The site on the DUF736 domain-containing protein from Rhodospirillales posed a mixed chemical problem. Its strands, loops and a short helix presented proline, alanine and aromatic rings right beside acidic and basic side chains, so a binder had to cover nonpolar surface without stranding the neighboring charges away from water.

Target sequence: MNVLNFDEKFTSANGKFETLDFGIDIELHAIPENWKSGKPPVGDENGPGRPAFDVFGAGRRGAVKIGAAWIKEIKRGDNAGKKFLTMTLDDPSFHMSLNLTAWELKAGTYEIKWERPRRAGANAAA

Starting minibinder, 80 residues: SLPRREKAAEQERFIVEFLARMNLSEKEARLAPVMLFYVRRAVERADPQMGVDVVEFYRDSFPGISEEVIAELRRRFLGQ

Modelled complex:
């Protein structure tokens, strides 16, 4: 199962993303400048805000930044108040950028899912 | 500006040298490159305050980074 496992402080995570063609081991690390008083930035339907994490993959000589992740909160409807992650990953070895989401299965464990981007939301992570 | 960039670069060198003298645990050794990645980002932005803030953010993960080390960073690179 493709999951992210966060530490107790929700500041770092380890996970895997595997497809039929390839697999990558990834790490997420809090972007210190975007966190305030130990709290991550959280976006919503009005905009993603600043990214909360950088995403790193395993390279030949160590970790390589391959993207970023955002925390988003659902503001309306039956799921109001729920948070999830969006991630955009890219690397010269990828055929094209990957757009992923992650949803909580249990405390500290998030399931990674592939979502084909809508045109308006297809921008690469900064 | 050039003076702030030079100060941030000096700060980075200080942090790199300090970490090189530490006897890092396995956990610390995995996190040191991450902390240095963000210290480098402070250099790229010519922002020595950001560099100190990065070390502060990771301090709980590096027991060898004492109050004295943080105070030296602030005094030397932020004039505090």
């Amino acid at each position: 199962m493709n999951v992210l496992n966060f530490d107790e402080k929700f500041t770092s995570a380890n996970g895997k993303f595997e497809t039929l063609d390839f697999g990558i081991d990834i790490e997420l690390h809090a972007i210190p400048e975007n966190w305030k008083s130990g709290k991550p930035p959280v976006g919503d339907e009005n905009g993603p805000g600043r990214p909360a994490f950088d995403v790193f993959g395993a390279g030949r000589r160590g970790a390589v930044k391959i993207g970023a992740a955002w925390i988003k909160e659902i503001k309306r409807g039956d799921n109001a108040g729920k948070k999830f992650l969006t991630m955009t990953l890219d690397d010269p070895s990828f055929h094209m950028s990957l757009n992923l989401t992650a949803w909580e299965l249990k405390a500290g464990t998030y399931e990674i899912k592939w979502e084909r981007p809508r045109r308006a939301g297809a921008n690469a992570a900064a | 500006s050039l003076p702030r960039r030079e100060k941030a670069a000096e700060q980075e060198r200080f942090i790199v040298e300090f970490l090189a003298r530490m006897n890092l645990s396995e956990k610390e050794a995995r996190l040191a490159p991450v902390m240095l990645f963000y210290v480098r980002r402070a250099v790229e932005r010519a922002d020595p305050q950001m560099g100190v803030d990065v070390v502060e953010f990771y301090r709980d993960s590096f027991p060898g980074i004492s109050e004295e080390v943080i105070a030296e960073l602030r005094r030397r690179f932020l004039g505090q």

All structures here, and all gains or losses in binding, were computational estimates rather than measurements.

In the starting model, binder helix 2 placed V34 against target H29 and F37 against target F56. Its Y38 lay on target I31, P32 and D54 and hydrogen-bonded to D54. Binder R41 formed a salt bridge with that same aspartate, close to the like charge of target K65, while binder R45 paired with target E33. From helix 3, F57 rested on target A30, P32 and W35. Each trial modified the parent sequence, meaning the best design up to that point, and every substitution refers to the binder.

In trial 1, the R30Y, Y38V and R45N variant showed far poorer predicted recognition of the target. Binder R30 had made no steady contact, but valine lacked the ring and hydroxyl that Y38 had used, and neutral asparagine could not replace the salt bridge to target E33. No reliable pose emerged, so these losses were plausible causes only. The parent sequence was kept.

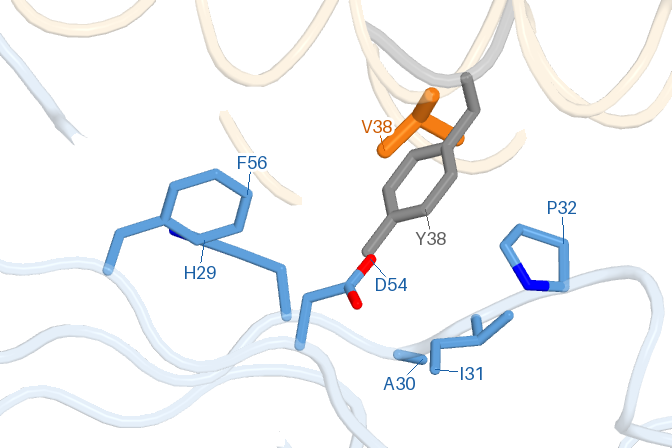
Binder Y38V is shown with target H29, A30, I31, P32, D54 and F56, with the old side chain in gray, the new one in orange and target residues in blue. Here and below, any dashes link polar atoms that lie close in one sampled model; the description keeps to bonds found in a majority of the models.

Trial 2 combined R30L, Y38W and M50N, and this variant was predicted to bind the target much worse. Binder M50 had only grazed target E33, leaving position 38 the likeliest suspect. Tryptophan was still aromatic, but bulkier and without the hydroxyl that had reached target D54. The complex was too uncertain to confirm this reading.

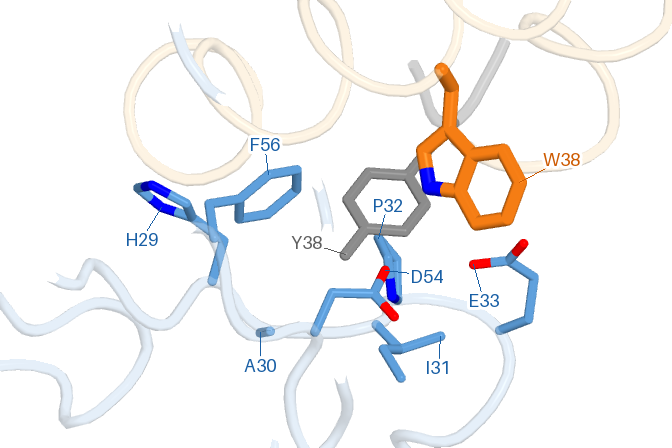
Binder Y38W is shown among target H29 to E33, D54 and F56.

The takeaway for F57I and D60Q in trial 3 was that computed binding deteriorated sharply. A branched isoleucine probably could not cover target A30, P32 and W35 as the flat phenylalanine ring had. Glutamine also removed a negative charge that had been in marginal contact with target K9. The variant had no dependable pose, and the two effects could not be separated.

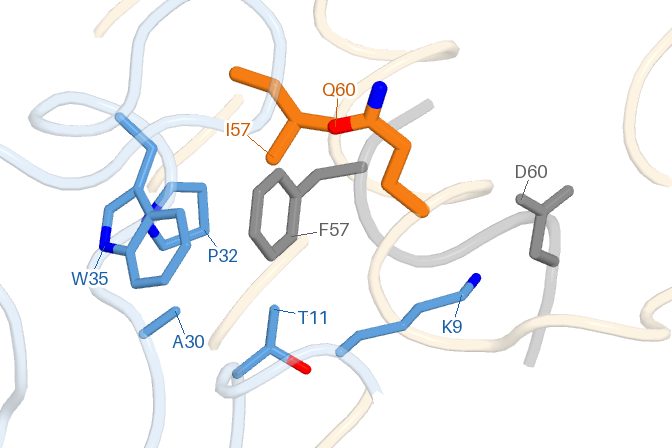
Binder F57I and D60Q are laid onto the parent pose beside target K9, T11, A30, P32 and W35.

When R30F, R45A and D60N were introduced into the parent sequence in trial 4, predicted binding declined steeply. The original aromatic side chains were all retained, yet the binder could not be placed with confidence. Losing the charges opposite target E33 and K9 may have been responsible, although the new ring at binder position 30 could also have contributed.

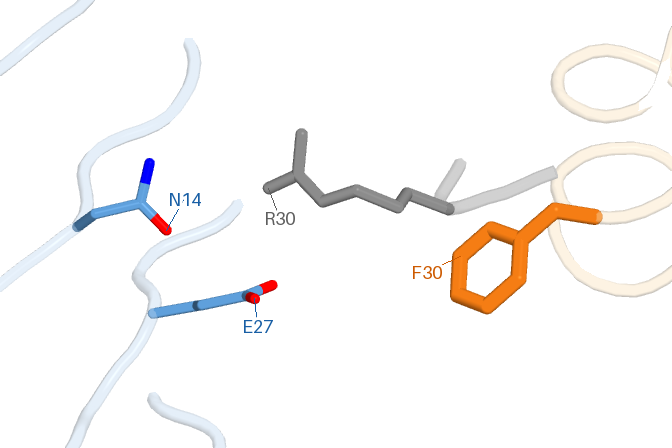
Binder R30F is laid onto the parent pose near target N14 and E27.

For the modelled complex in trial 5, R30L, V34S and F37T together were strongly affinity-reducing. Binder V34 and F37 had covered target H29 and F56, both on strands. Serine and threonine offered less nonpolar surface and brought hydroxyls that would need partners if buried, which could explain why no trustworthy arrangement was found.

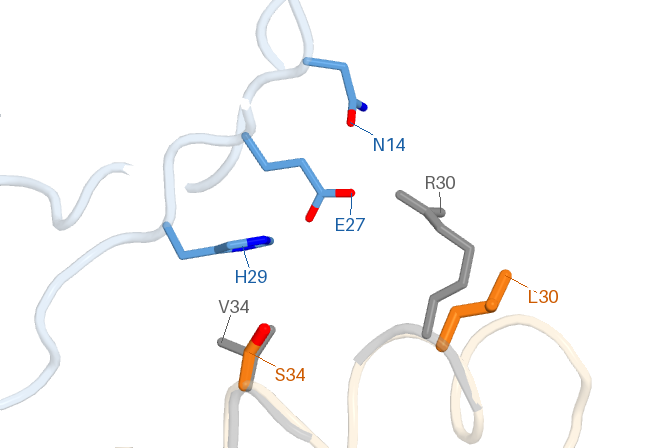
Binder R30L and V34S are overlaid on the parent pose with target N14, E27 and H29.

In the F37V and M50H variant of trial 6, predicted recognition was far poorer. The binding geometry was unresolved. Since binder M50 had been peripheral, the simpler inference was that valine, although hydrophobic, was too short to replace the ring of F37 against target F56. An effect of the histidine could not be excluded.

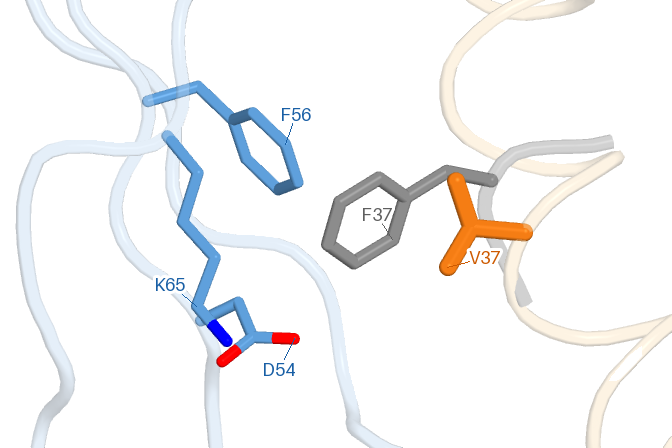
Binder F37V is shown with target D54, F56 and K65.

Trial 7 brought in R30T, Y38F and R45E, giving a variant expected to bind the target much worse. Binder F38 packed broadly on target H29, A30, I31, P32, D54 and F56, but could not hydrogen-bond to D54. Binder E45 lost the salt bridge to target E33, whose charge it now shared, and position 30 stayed out of steady contact. Wider packing apparently did not compensate for the missing polar interactions.

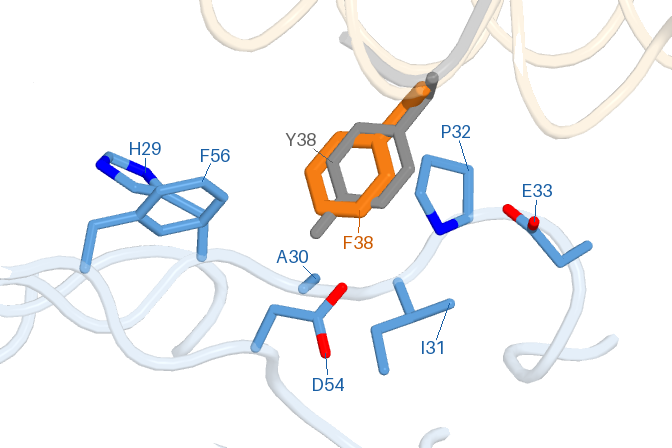
Binder Y38F is shown alongside target H29 to E33, D54 and F56.

For P3E and M50Q in trial 8, the takeaway was a large deterioration in predicted binding. Binder position 3 had no stable contact before or after, while Q50 packed on target E33, which methionine had merely brushed. Elsewhere, binder F37 lost its packing on target F56, and binder R41 lost its salt bridge to target D54. This suggested that the binder had shifted, gaining a contact at the edge at the expense of central ones.

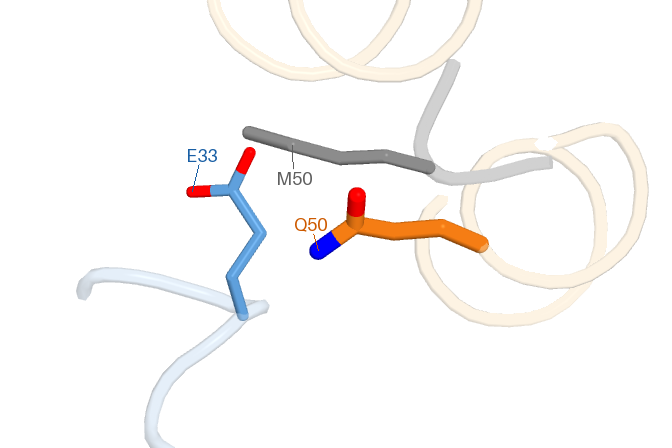
Binder M50Q is shown next to target E33.

When R30L and F57Y entered the parent sequence in trial 9, computed binding declined severely. Tyrosine preserved the ring that had rested on target A30, P32 and W35, but added a hydroxyl that this largely nonpolar patch may have had no room or partner for. That remained conjecture, because the pose was uncertain and position 30 had changed too.

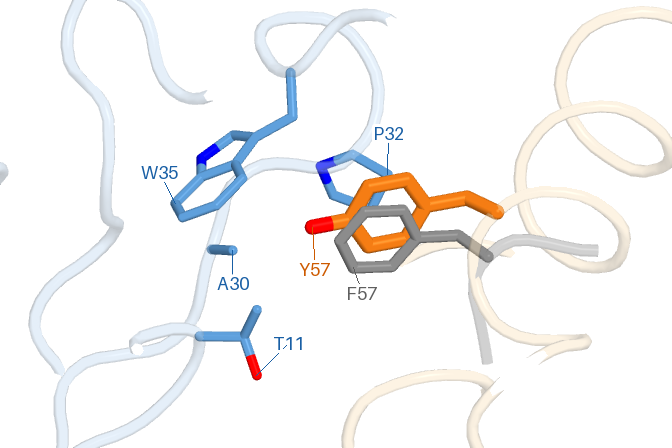
Binder F57Y is shown with target T11, A30, P32 and W35.

In trial 10, V34E, Y38W and R41Y amounted to a large reduction in predicted affinity. Together they removed both the hydroxyl and the positive charge that had engaged target D54, and put a carboxylate where valine had met target H29. No credible complex was obtained, plausibly because the aspartate had been deprived of its partners.

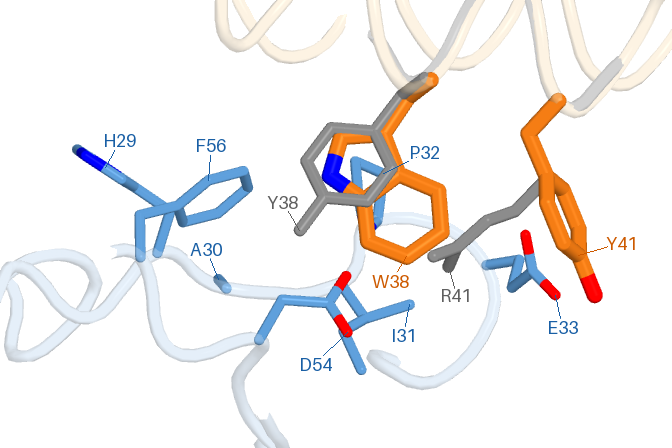
Binder Y38W and R41Y are laid onto the parent pose with target H29 to E33, D54 and F56.

With F37N, F57L and Y58W in trial 11, modelled recognition of the target was much poorer. The binder gave up the rings that had faced target F56 and W35, while Y58, previously just touching target A30 and P32, became bulkier. The new contacts could not be established, but the result was consistent with a need for phenylalanine at binder positions 37 and 57.

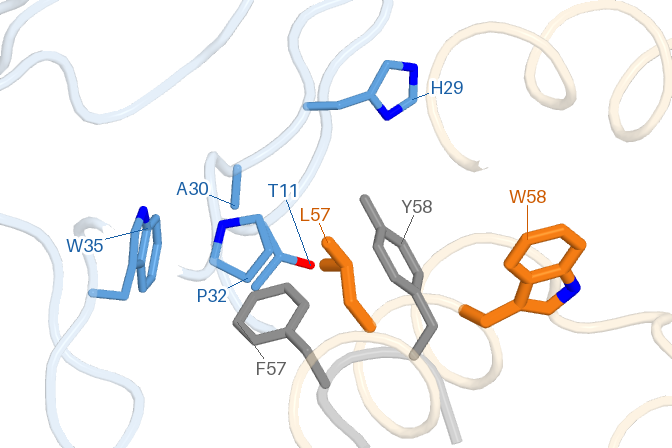
Binder F57L and Y58W are shown near target T11, H29, A30, P32 and W35.

Trial 12 tested R41H, R45F and V54A, and the variant was predicted to bind far worse. Neither a mostly neutral histidine nor a phenylalanine was likely to replace the arginine salt bridges to target D54 and E33. Binder V54 had only skimmed target P32, so the lost charges seemed the better explanation, though there was no reliable pose to inspect. The starting design remained the parent sequence.

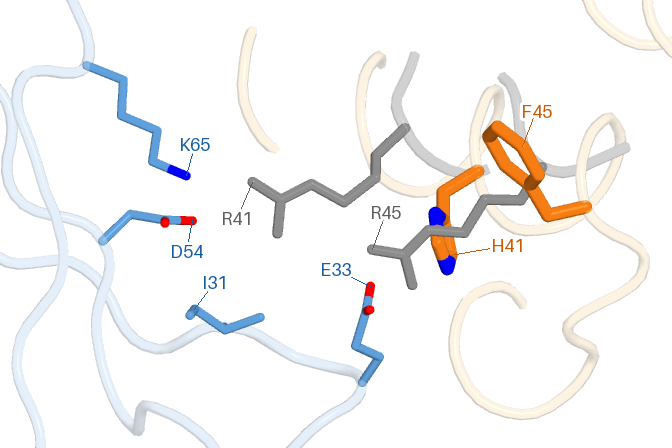
Binder R41H and R45F are overlaid on the parent pose beside target I31, E33, D54 and K65.

The takeaway for R30Y, Y38F and R41K in trial 13 was that predicted binding deteriorated, though less drastically. Binder Y30 packed on target E27 and H29 and hydrogen-bonded to E27, and binder Y58 gained a hydrogen bond to the backbone of target A30. Binder K41 kept the salt bridge to target D54, still near target K65. Binder F38 packed on target A30, I31, P32 and D54 but lacked the hydrogen bond to D54. As in trial 7, the missing hydroxyl was a reasonable suspect, and the substitutions were not kept.

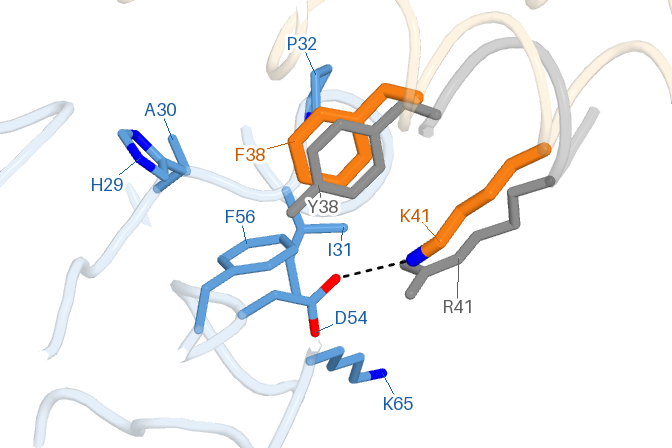
Binder Y38F and R41K are shown with target H29 to P32, D54, F56 and K65.

When N23P and R59K were introduced into the parent sequence in trial 14, predicted binding improved. Neither binder position 23, in a loop, nor position 59, in helix 3, touched the target consistently before or after, so contacts did not explain the gain. Proline restricts backbone motion and may have steadied the loop. Both substitutions were carried forward.

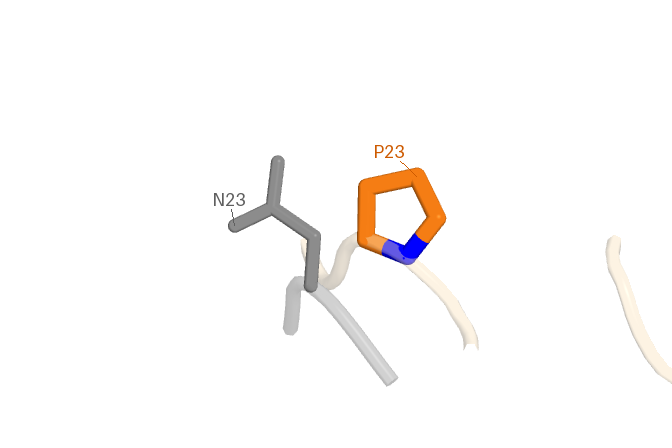
Binder N23P is shown, with no target residue close enough to be drawn.

For the modelled complex in trial 15, E44R, A46G and V54A were jointly affinity-enhancing. Binder positions 44, in helix 2, and 46, in the following loop, still made no steady contact. Binder A54 packed on target P32, as valine had in the updated parent sequence, and binder Y58 gained packing on that proline and a hydrogen bond to the backbone of target A30.

The smaller alanine may have let helix 3 settle closer. V54A had also been present in trial 12, which pointed further to the arginine replacements as the problem there, but its own effect was never isolated. All three substitutions joined the parent sequence.

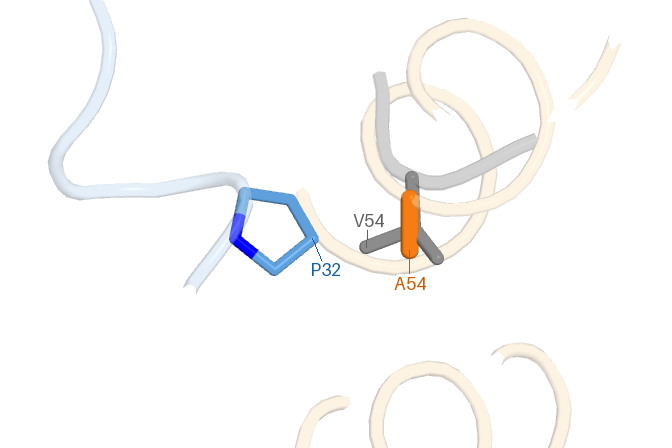
Binder V54A is shown beside target P32.

In the P3E, I15M and V39I variant of trial 16, predicted recognition of the target was better. None of these residues, the first two in helix 1 and the third in helix 2, held a target contact before or after. Binder R41 nevertheless gained a salt bridge to target E33, perhaps through a small adjustment in helix packing. P3E had also appeared in trial 8, so that decline more likely reflected M50Q or the different sequence background. The three substitutions were retained.

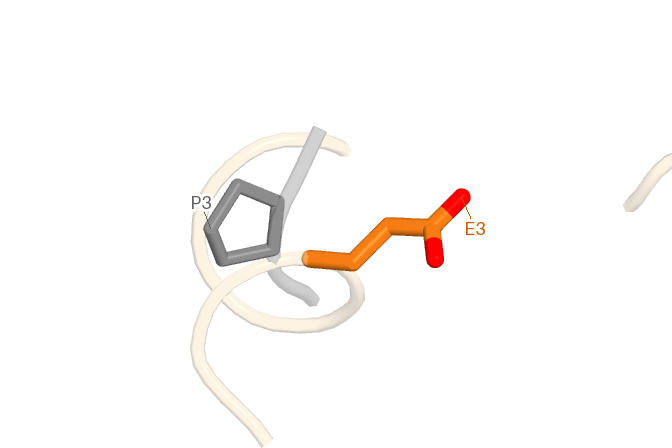
Binder P3E is shown, with no target residue near enough to appear.

The trial 16 design was the best overall and was predicted to bind far better than the start, with a confidently modelled interface. It carried P3E, I15M, N23P, V39I, E44R, A46G, V54A and R59K.

Final sequence: SLERREKAAEQERFMVEFLARMPLSEKEARLAPVMLFYIRRAVRRGDPQMGVDAVEFYKDSFPGISEEVIAELRRRFLGQ

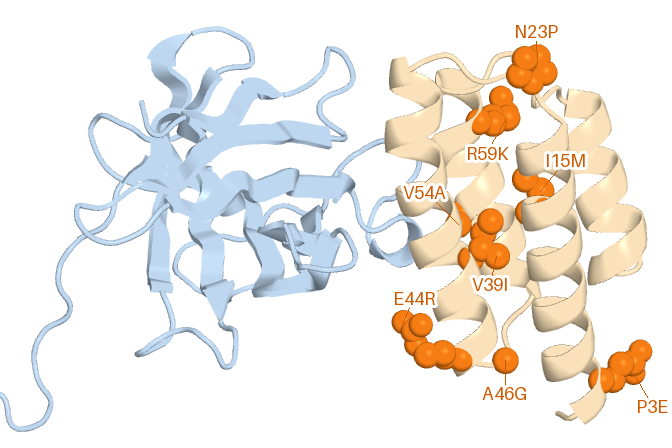
The whole final complex is shown with the target in pale blue, the binder in pale orange and the side chains that differ from the start as orange spheres.

Taken together, the predictions favored an aromatic center bordered by complementary charges. On binder helix 2, this meant a small hydrophobic V34 against target H29, F37 against target F56, and Y38 over target I31 and P32, with hydrogen bonds to target D54 and the backbone of target H29. Long, positive side chains suited binder positions 41 and 45, with R41 bridging target E33 and D54 and R45 pairing with target E33. On helix 3, F57 covered target T11, A30, P32 and W35, Y58 engaged target P32 and the A30 backbone, and acidic D60 paired with target K9. A small residue was accommodated at binder position 54.

The predictions disfavored variants that shrank the rings at binder positions 37, 38 or 57, replaced Y38 with another aromatic, added a hydroxyl at 57, or removed the positive charge at 41 or 45. Variants altering binder R30 or M50 also fared poorly, even when they added contacts. Because substitutions always came in groups, these preferences were inferences from combinations. The predicted gains came with the main contact residues preserved and the scaffold changed around them.